The target is a bacterial DNA topoisomerase type IA zinc finger domain-containing protein.

Target sequence: MTETCDKCGGPMKVKRGRFGKFLACANYPQCKSVKPLTTGVACPEPGCTGQLTSRRTKRGKAFYSCSRYPDCKYAIWNKPVKQKCDGCGAPFLVEKYTKAKGAHLACPKCKWEPPKAGEAKP

Starting nanobody, with both chains numbered sequentially: EVQLVESGGGLVQPGGSLRLSCAASGYPVSDAFMGWYRQAPGKGREFVAAILSPSLIDYADSVKGRFTISRDNSKNTVYLQMNSLRAEDTAVYYCAADTLDYGGYDYWGQGTQVTVSS

This is the structural model for those sequences.
């Protein structure tokens, strides 16, 4: 979806910066407007219309917060993935890493984990 | 304008405890990634801890298990509980705010001295 620049009316482009991806006005450098890049994952707070956005702390650690922050204060460390939880119906899973399992997905609410790719279901 | 005022520093013996406070005005502490940094003489500023919410807290490896960051939104104040203090914790401790918008600014307090000495 093409975003429109709030300052000049031109199109927005995805850019990669030192601190992650963001949207920048295509008329750069004449227009230096920027916006956060959302993940496409809806904020799970009841009644919230925002989406989760990728952010970084000052020391570079990634986290994910509602695009309506601070009006909605939902935020998590793990990257959200738009995949419904089969355990409790939650609207997204999160990426995790453990030494024993490597990279995997888990539900942030009920901790359900999908089977690995290629595993037989019941 | 955003102002951050640190307090609670002092002289303490190794193994002792101190609690630092950062009173904020002009911005709700619940709306920012609030942090503590420290600077020893002749060194650069070093990250200590940061909090966005009770579930989003980050610590430097050197202080994990000894220091606890917390906040009281009703007092607009952030705290750093420092236990099991060591001589290498001696520094000026600064409160900082990251306001999370793309045009956001870092705000810094003036610092409070912590000295860990026998």
């Amino acid at each position: 979806m093409t975003e429109t620049c709030d300052k000049c009316g031109g199109p927005m482009k995805v850019k990669r910066g030192r601190f992650g991806k963001f949207l920048a006005c295509a008329n750069y450098p004449q227009c230096k407007s920027v916006k956060p890049l959302t993940t496409g994952v809806a904020c799970p707070e009841p009644g919230c219309t925002g989406q989760l956005t990728s952010r970084r702390t000052k020391r570079g650690k990634a986290f994910y917060s509602c695009s309506r922050y601070p009006d909605c204060k939902y935020a998590i460390w793990n990257k959200p993935v738009k995949q419904k939880c089969d355990g409790c119906g939650a609207p997204f899973l999160v990426e995790k890493y453990t030494k024993a399992k490597g990279a995997h997905l888990a539900c942030p609410k009920c901790k359900w984990e999908p089977p690995k790719a290629g595993e037989a279901k019941p | 304008e955003v102002q951050l005022v640190e307090s609670g520093g002092g002289l303490v013996q190794p193994g002792g405890s101190l609690r630092l406070s950062c009173a904020a005005s002009g911005y709700p502490v619940s709306d920012a990634f609030m942090g503590w940094y420290r600077q020893a003489p002749g060194k650069g500023r070093e990250f200590v801890a940061a909090i966005l919410s009770p579930s989003l807290i980050d610590y430097a490896d050197s202080v994990k298990g000894r220091f606890t960051i917390s906040r009281d939104n009703s007092k607009n104040t952030v705290y750093l509980q420092m236990n099991s203090l060591r001589a290498e914790d001696t520094a000026v401790y600064y409160c900082a705010a990251d306001t999370l918008d793309y045009g956001g600014y870092d705000y810094w307090g003036q610092g409070t001295q912590v000295t860990v000495s026998s």

All structures and binding outcomes here are predictions, with no experiment behind them.

The binder with L56I/G103Y is predicted to bind more avidly than the starting design, which has no reliable placement on the target. Ile56 in CDR2 settles against the target's Ala75, Ile76 and Trp77, while Tyr103 in CDR3 meets its Phe22, Tyr28 and Val34. A ring in place of glycine plausibly adds a hydrophobic anchor, though neither swap is tested alone. This candidate becomes the parent, the design on which further swaps are made.

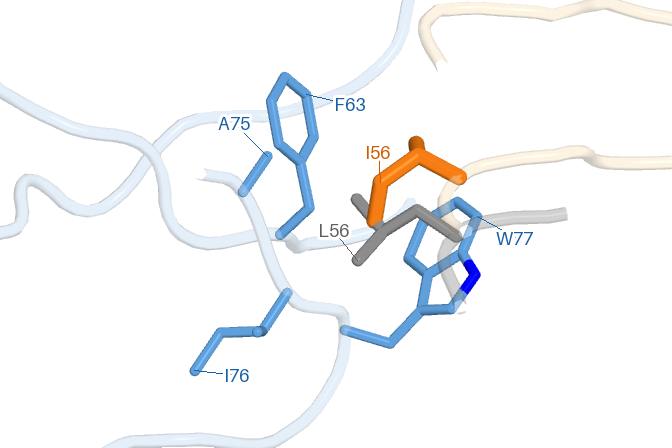
L56I beside target Phe63, Ala75, Ile76 and Trp77, with the old side chain gray, the new one orange and target residues blue. Here and below, any dashes link polar atoms that lie close in one sampled model; some don't hold up in repeat predictions, and the text doesn't count them.

From what the model says, I56V/D98N likely diminishes binding sharply, and no credible complex forms. Valine offers one carbon fewer to the target's Ala75, Ile76 and Trp77. In CDR3, Asp98 lies against target Phe19 and forms a salt bridge with Arg18, which neutral asparagine cannot reproduce. Either loss could be responsible, and the parent stays.

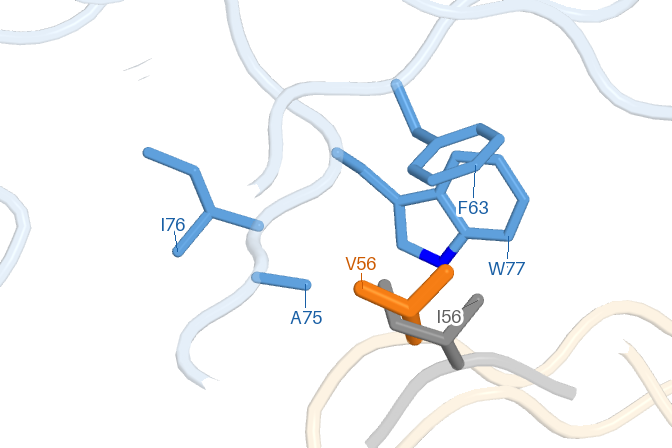
I56V with target Phe63, Ala75, Ile76 and Trp77.

L100D/G104E appears in the model to impair binding severely, leaving the binder without a settled position. In the parent's CDR3, Leu100 rests on target Tyr69 and has a backbone hydrogen bond to Arg55, while Gly104 has one to target Arg18. Acids might seem suited to those arginines, but one removes a hydrophobic contact and the other adds bulk where the loop may need glycine's flexibility. Both swaps are dropped.

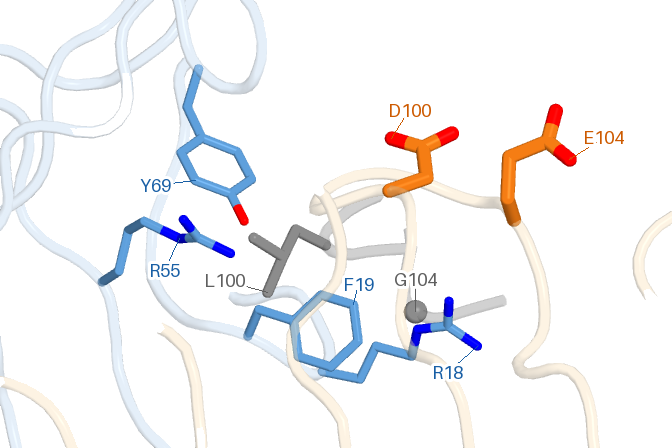
L100D/G104E with target Arg18, Phe19, Arg55 and Tyr69.

The candidate with F33N/Y103Q is expected to bind far less avidly than the parent, and it cannot be placed with confidence. Phe33 in CDR1 covers the target's Thr57 and Phe63, and Tyr103 covers its Phe22, Tyr28 and Val34. Smaller, polar amides are probably poor substitutes for rings on these largely nonpolar surfaces, so the parent stands.

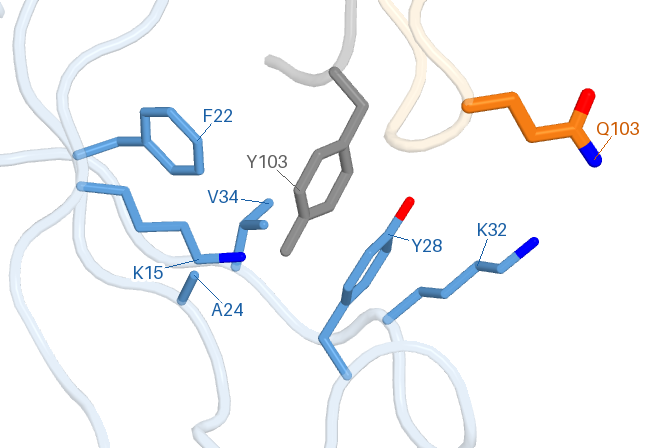
Y103Q laid onto the parent's pose, near target Lys15, Phe22, Tyr28, Lys32 and Val34.

By the model's account, I56R/I57Y likely weakens binding greatly, with no dependable pose. Arginine brings a long, charged side chain to the hydrophobic patch at target Ala75, Ile76 and Trp77. The binder's Ile57 only grazes that tryptophan, which makes position 56 the likelier cause, although tyrosine could also disturb CDR2. Neither swap is kept.

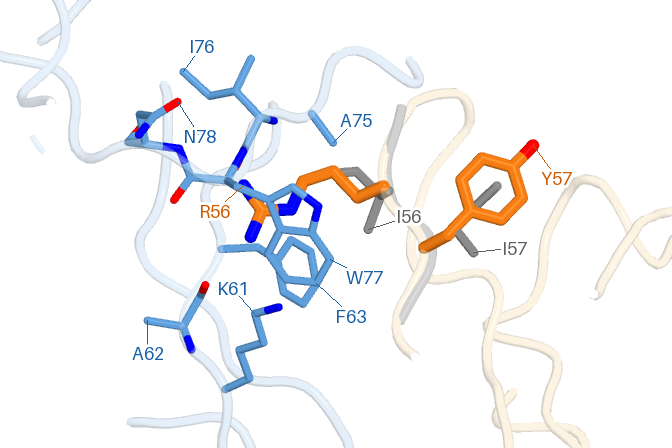
I56R/I57Y laid onto the parent's pose, near target Lys61, Phe63, Ala75, Ile76 and Trp77.

F33Q/S55L appears to impair predicted binding and is set aside. Gln33 still touches target Thr57 but loses Phe63, which the binder's Ile56 now contacts. In CDR2, Leu55 keeps the backbone hydrogen bond that serine makes to target Trp77, while in CDR3 Leu100 loses its bond to target Arg55. The missing contact between aromatic rings at position 33 is a reasonable explanation.

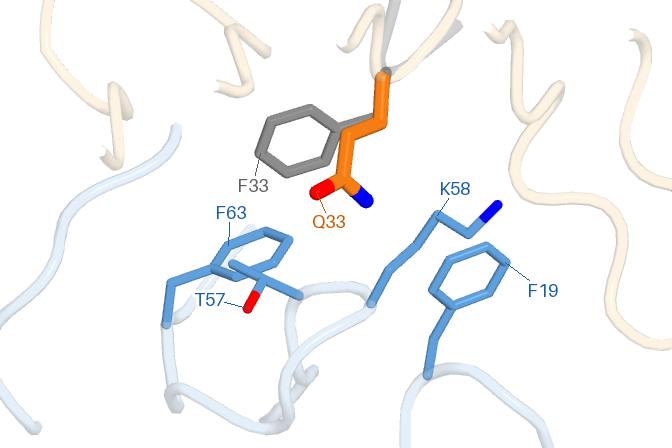
F33Q with target Phe19, Thr57, Lys58 and Phe63.

With L100F/Y102I, the binder is predicted to bind less avidly than the parent. Phe100 keeps target Tyr69 and reaches Phe63, but gives up the backbone bond to Arg55. Ile102 holds only target Phe22, where tyrosine also reaches Val34 and Arg55. Although the binder's Asp98 gains target Lys58, its Tyr103 slips off Phe22 and Val34, suggesting that the adjacent CDR3 tyrosines seat together. The parent is retained.

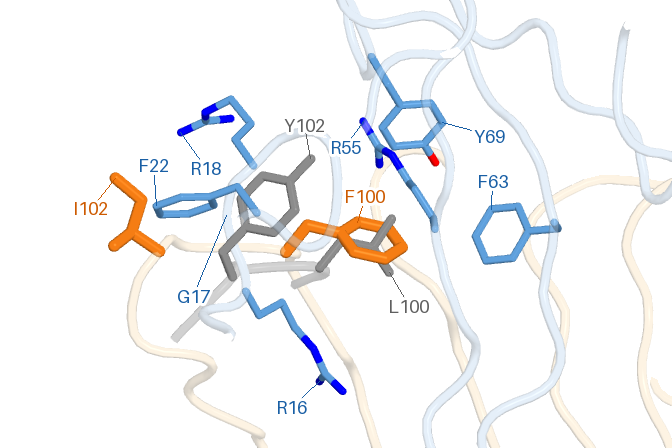
L100F/Y102I with target residues including Arg18, Phe22, Arg55, Phe63 and Tyr69.

The model suggests that I56Y/Y59D diminishes binding drastically, and it finds no convincing complex. Tyrosine may be too large for the space Ile56 fills beside target Trp77. Tyr59 in CDR2 bonds to target Arg59 through its backbone, which aspartate could also do, so that contact alone does not explain any harm there. The candidate is discarded.

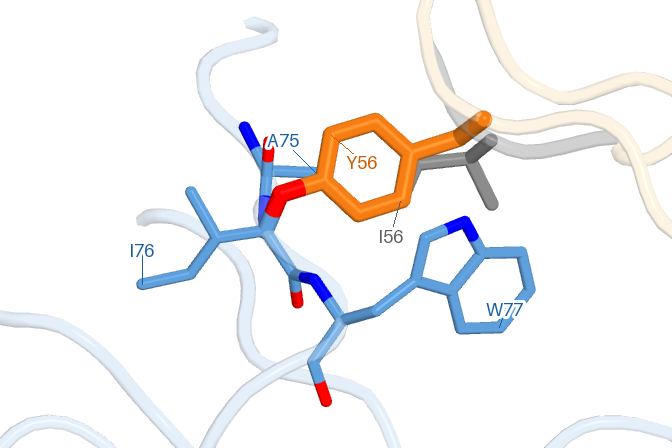
I56Y with target Ala75, Ile76 and Trp77.

F33M/D58Y appears to impair modelled binding heavily, and the pose becomes uncertain. Asp58 in CDR2 forms salt bridges with the target's Arg59 and Lys61 and lies against Trp77. Tyrosine cannot supply that charge, while methionine keeps position 33 hydrophobic but lacks a flat face for target Phe63. The lost charge may matter more, but both swaps are left behind.

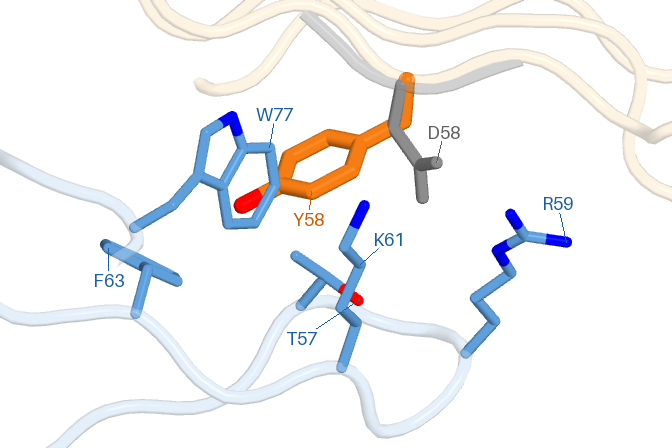
D58Y laid onto the parent's pose, near target Thr57, Arg59, Lys61, Phe63 and Trp77.

The binder with F33H/I56L is expected to bind about as avidly as the parent, which stays in place. His33 makes no lasting target contact, but Leu56 keeps the target's Ala75, Ile76 and Trp77 and adds Phe63, perhaps compensating. Leucine is the starting residue at 56, so its tolerance here hints that G103Y supplies much of the first candidate's gain.

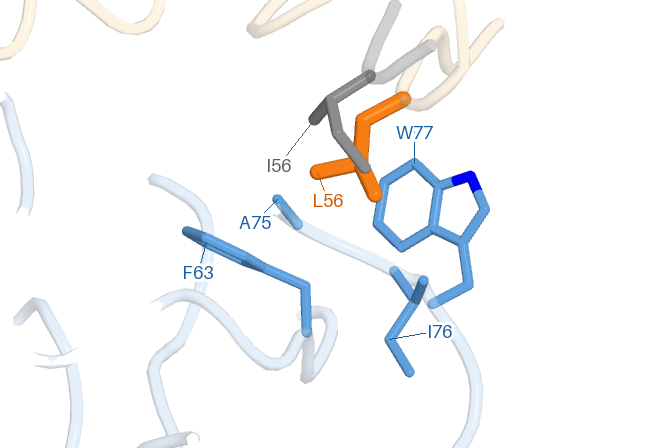
I56L with target Phe63, Ala75, Ile76 and Trp77.

According to the model, D31N/D106E likely enhances binding. Asn31 in CDR1 keeps the backbone bond to target Tyr69 and the contact with Pro70, and trades a salt bridge to Lys73 for a hydrogen bond. Glu106 in CDR3 pairs with target Arg18 and Lys58, just as aspartate does. Its longer reach may ease that pairing, but the contacts do not clearly explain the gain. Both swaps enter the parent.

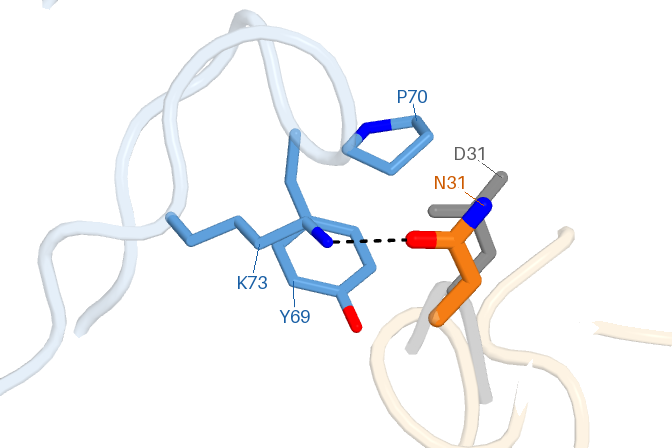
D31N with target Tyr69, Pro70 and Lys73.

L100D/D101L appears to improve predicted binding and is carried forward. The leucine effectively moves one step along CDR3. Where Asp101 has no stable partner, Leu101 lies against target Phe19, Arg55 and Tyr69 and takes over the backbone bond to Arg55, leaving Asp100 just brushing Phe19. The binder also gains contacts from Phe33 to target Phe19 and from Ile56 to target Phe63, plus a hydrogen bond from framework Tyr37 to target Lys58. The earlier setback with L100D therefore probably reflects G104E or the lack of a replacement leucine.

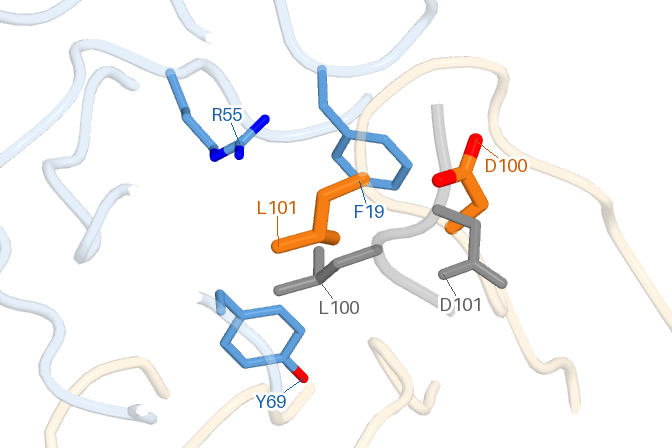
L100D/D101L with target Phe19, Arg55 and Tyr69.

The candidate with F33E/Y102S is predicted to bind far less avidly than the parent, and its pose shifts. Position 33 leaves target Phe19, Thr57 and Phe63 for a salt bridge with Lys58. Position 102 leaves target Phe22, Val34, Pro36 and Arg55 for a backbone bond to the same lysine. The binder's Tyr37, Leu52 and Asp58 also lose contacts. New polar links seem unable to repay so much lost packing, and neither swap is adopted.

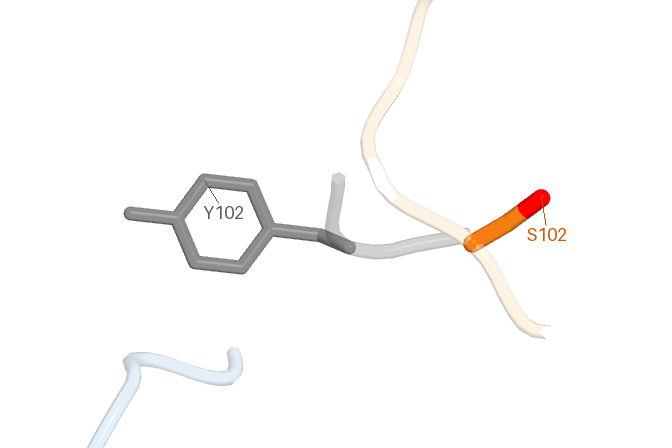
Y102S with the parent laid onto the new pose and no target residue near enough to draw.

From what the model says, N31S/D58A likely reduces binding steeply, with no trustworthy placement. Serine could keep Asn31's backbone bond to target Tyr69 but may fall short of Lys73. Alanine at 58 cannot pair with target Arg59 or Lys61, again pointing to a need for the acid. The parent is unchanged.

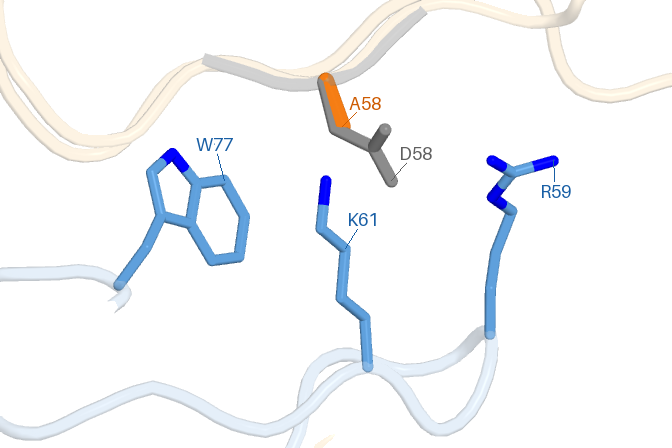
D58A laid onto the parent's pose, near target Arg59, Lys61 and Trp77.

L52F/Y105E appears in the model to improve binding. Phe52 in CDR2 keeps leucine's contacts with target Phe63 and Tyr69 and extends to Ser65 and Ala75, plausibly filling the space better. In CDR3, Tyr105 only skims target Tyr28 and Lys32, and Glu105 has no persistent contact. The gain comes even though the binder's Leu101 and Tyr102 lose their hydrogen bonds to target Arg55, and Tyr102 leaves target Pro36. This candidate becomes the parent.

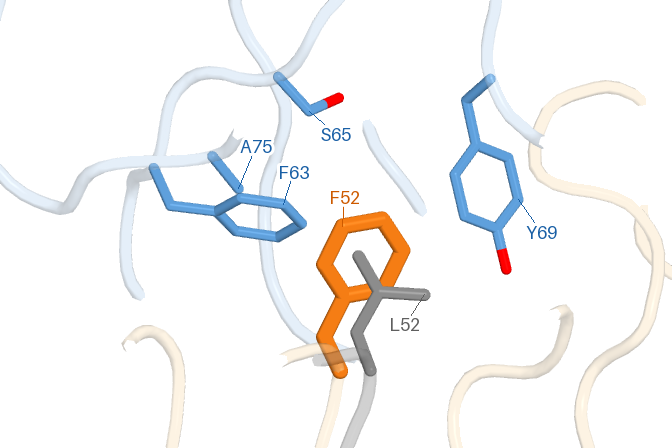
L52F with target Phe63, Ser65, Tyr69 and Ala75.

With I56A/Y102G, the binder is expected to bind much less avidly than the parent, and no clear complex emerges. Alanine removes most of the side chain that meets target Phe63, Ala75, Ile76 and Trp77. Glycine removes the ring on target Phe22 and Val34 and may loosen CDR3. Stripping both hydrophobic patches probably leaves too little grip, and the swaps are dropped.

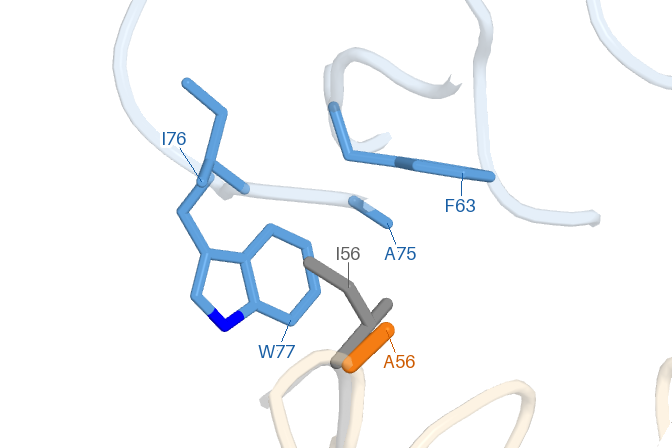
I56A laid onto the parent's pose, near target Phe63, Ala75, Ile76 and Trp77.

The model indicates that D58S/E106W likely diminishes binding greatly, leaving the placement unresolved. Asp58 pairs with the target's Arg59 and Lys61, and Glu106 with its Arg18 and Lys58. Neither replacement is charged, and tryptophan adds considerable bulk. The result fits a need for acids opposite these basic residues, and the parent keeps both.

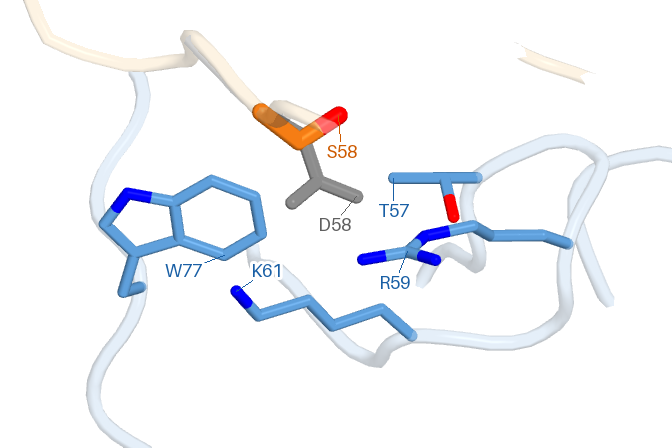
D58S laid onto the parent's pose, near target Thr57, Arg59, Lys61 and Trp77.

D58N/Y103Q appears to impair computed binding severely, with no reliable pose. Asparagine keeps the shape of Asp58 without its charge. Glutamine replaces a ring that now spans target Lys15, Phe22, Tyr28, Lys32 and Val34. Because Y103Q also figures in an earlier collapse, the charge cannot take the blame alone. The parent stays.

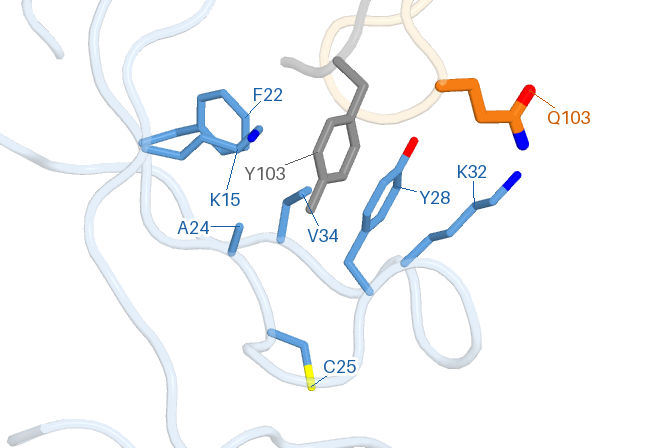
Y103Q laid onto the parent's pose, near target Lys15, Phe22, Tyr28, Lys32 and Val34.

The binder with I56L/E106D is predicted to bind less avidly than the parent and is not kept. Leu56 touches the same target residues as isoleucine, but Asp106 holds only target Arg18 and loses Lys58. The binder's Tyr37, Phe52 and Ser55 also lose links to target Lys58, Ser65 and Trp77, respectively. Since I56L is tolerated earlier, the shorter acid is the likelier cause, though aspartate does reach Lys58 in an older parent.

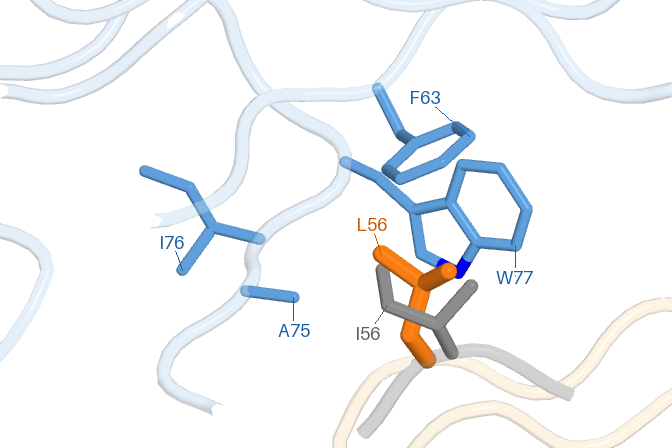
I56L with target Phe63, Ala75, Ile76 and Trp77.

The best design overall carries D31N/L52F/L56I/L100D/D101L/G103Y/Y105E/D106E. It is predicted to bind far better than the starting nanobody, with moderate confidence in the modelled interface.

Final sequence: EVQLVESGGGLVQPGGSLRLSCAASGYPVSNAFMGWYRQAPGKGREFVAAIFSPSIIDYADSVKGRFTISRDNSKNTVYLQMNSLRAEDTAVYYCAADTDLYYGEEYWGQGTQVTVSS

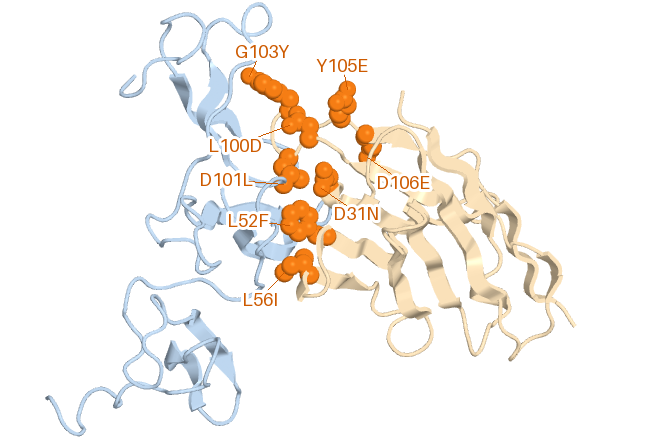
The whole final complex, with the target pale blue, the binder pale orange and side chains that differ from the start as orange spheres.

The predictions favor a binder that covers this target's hydrophobic patches and sets acids against the basic residues beside them. In CDR2, that means Phe52 against target Phe63 and Tyr69, and isoleucine, or perhaps leucine, at 56 against target Ala75, Ile76 and Trp77. In CDR3, it means Leu101 among target Phe19, Arg55 and Tyr69, with Tyr102 and Tyr103 over target Phe22 and Val34. In CDR1, Asn31 bonds to target Tyr69 and Lys73, and Phe33 covers target Phe19, Thr57 and Phe63, although histidine is tolerated alongside Leu56. The favored acids are Asp58, facing target Arg59 and Lys61, and Glu106, facing target Arg18 and Lys58, with Asp98 also pairing with that lysine. Binder positions 100 and 105 contribute little direct contact in this arrangement and accept acids.

The predictions disfavor neutralizing the binder's acids at 58, 98 or 106, putting small, charged or aromatic residues at 56, and replacing the rings at 102 or 103 with smaller side chains. Every candidate changes two residues, so these preferences are inferences, best supported at positions such as 56, 58 and 102, where different pairings point the same way.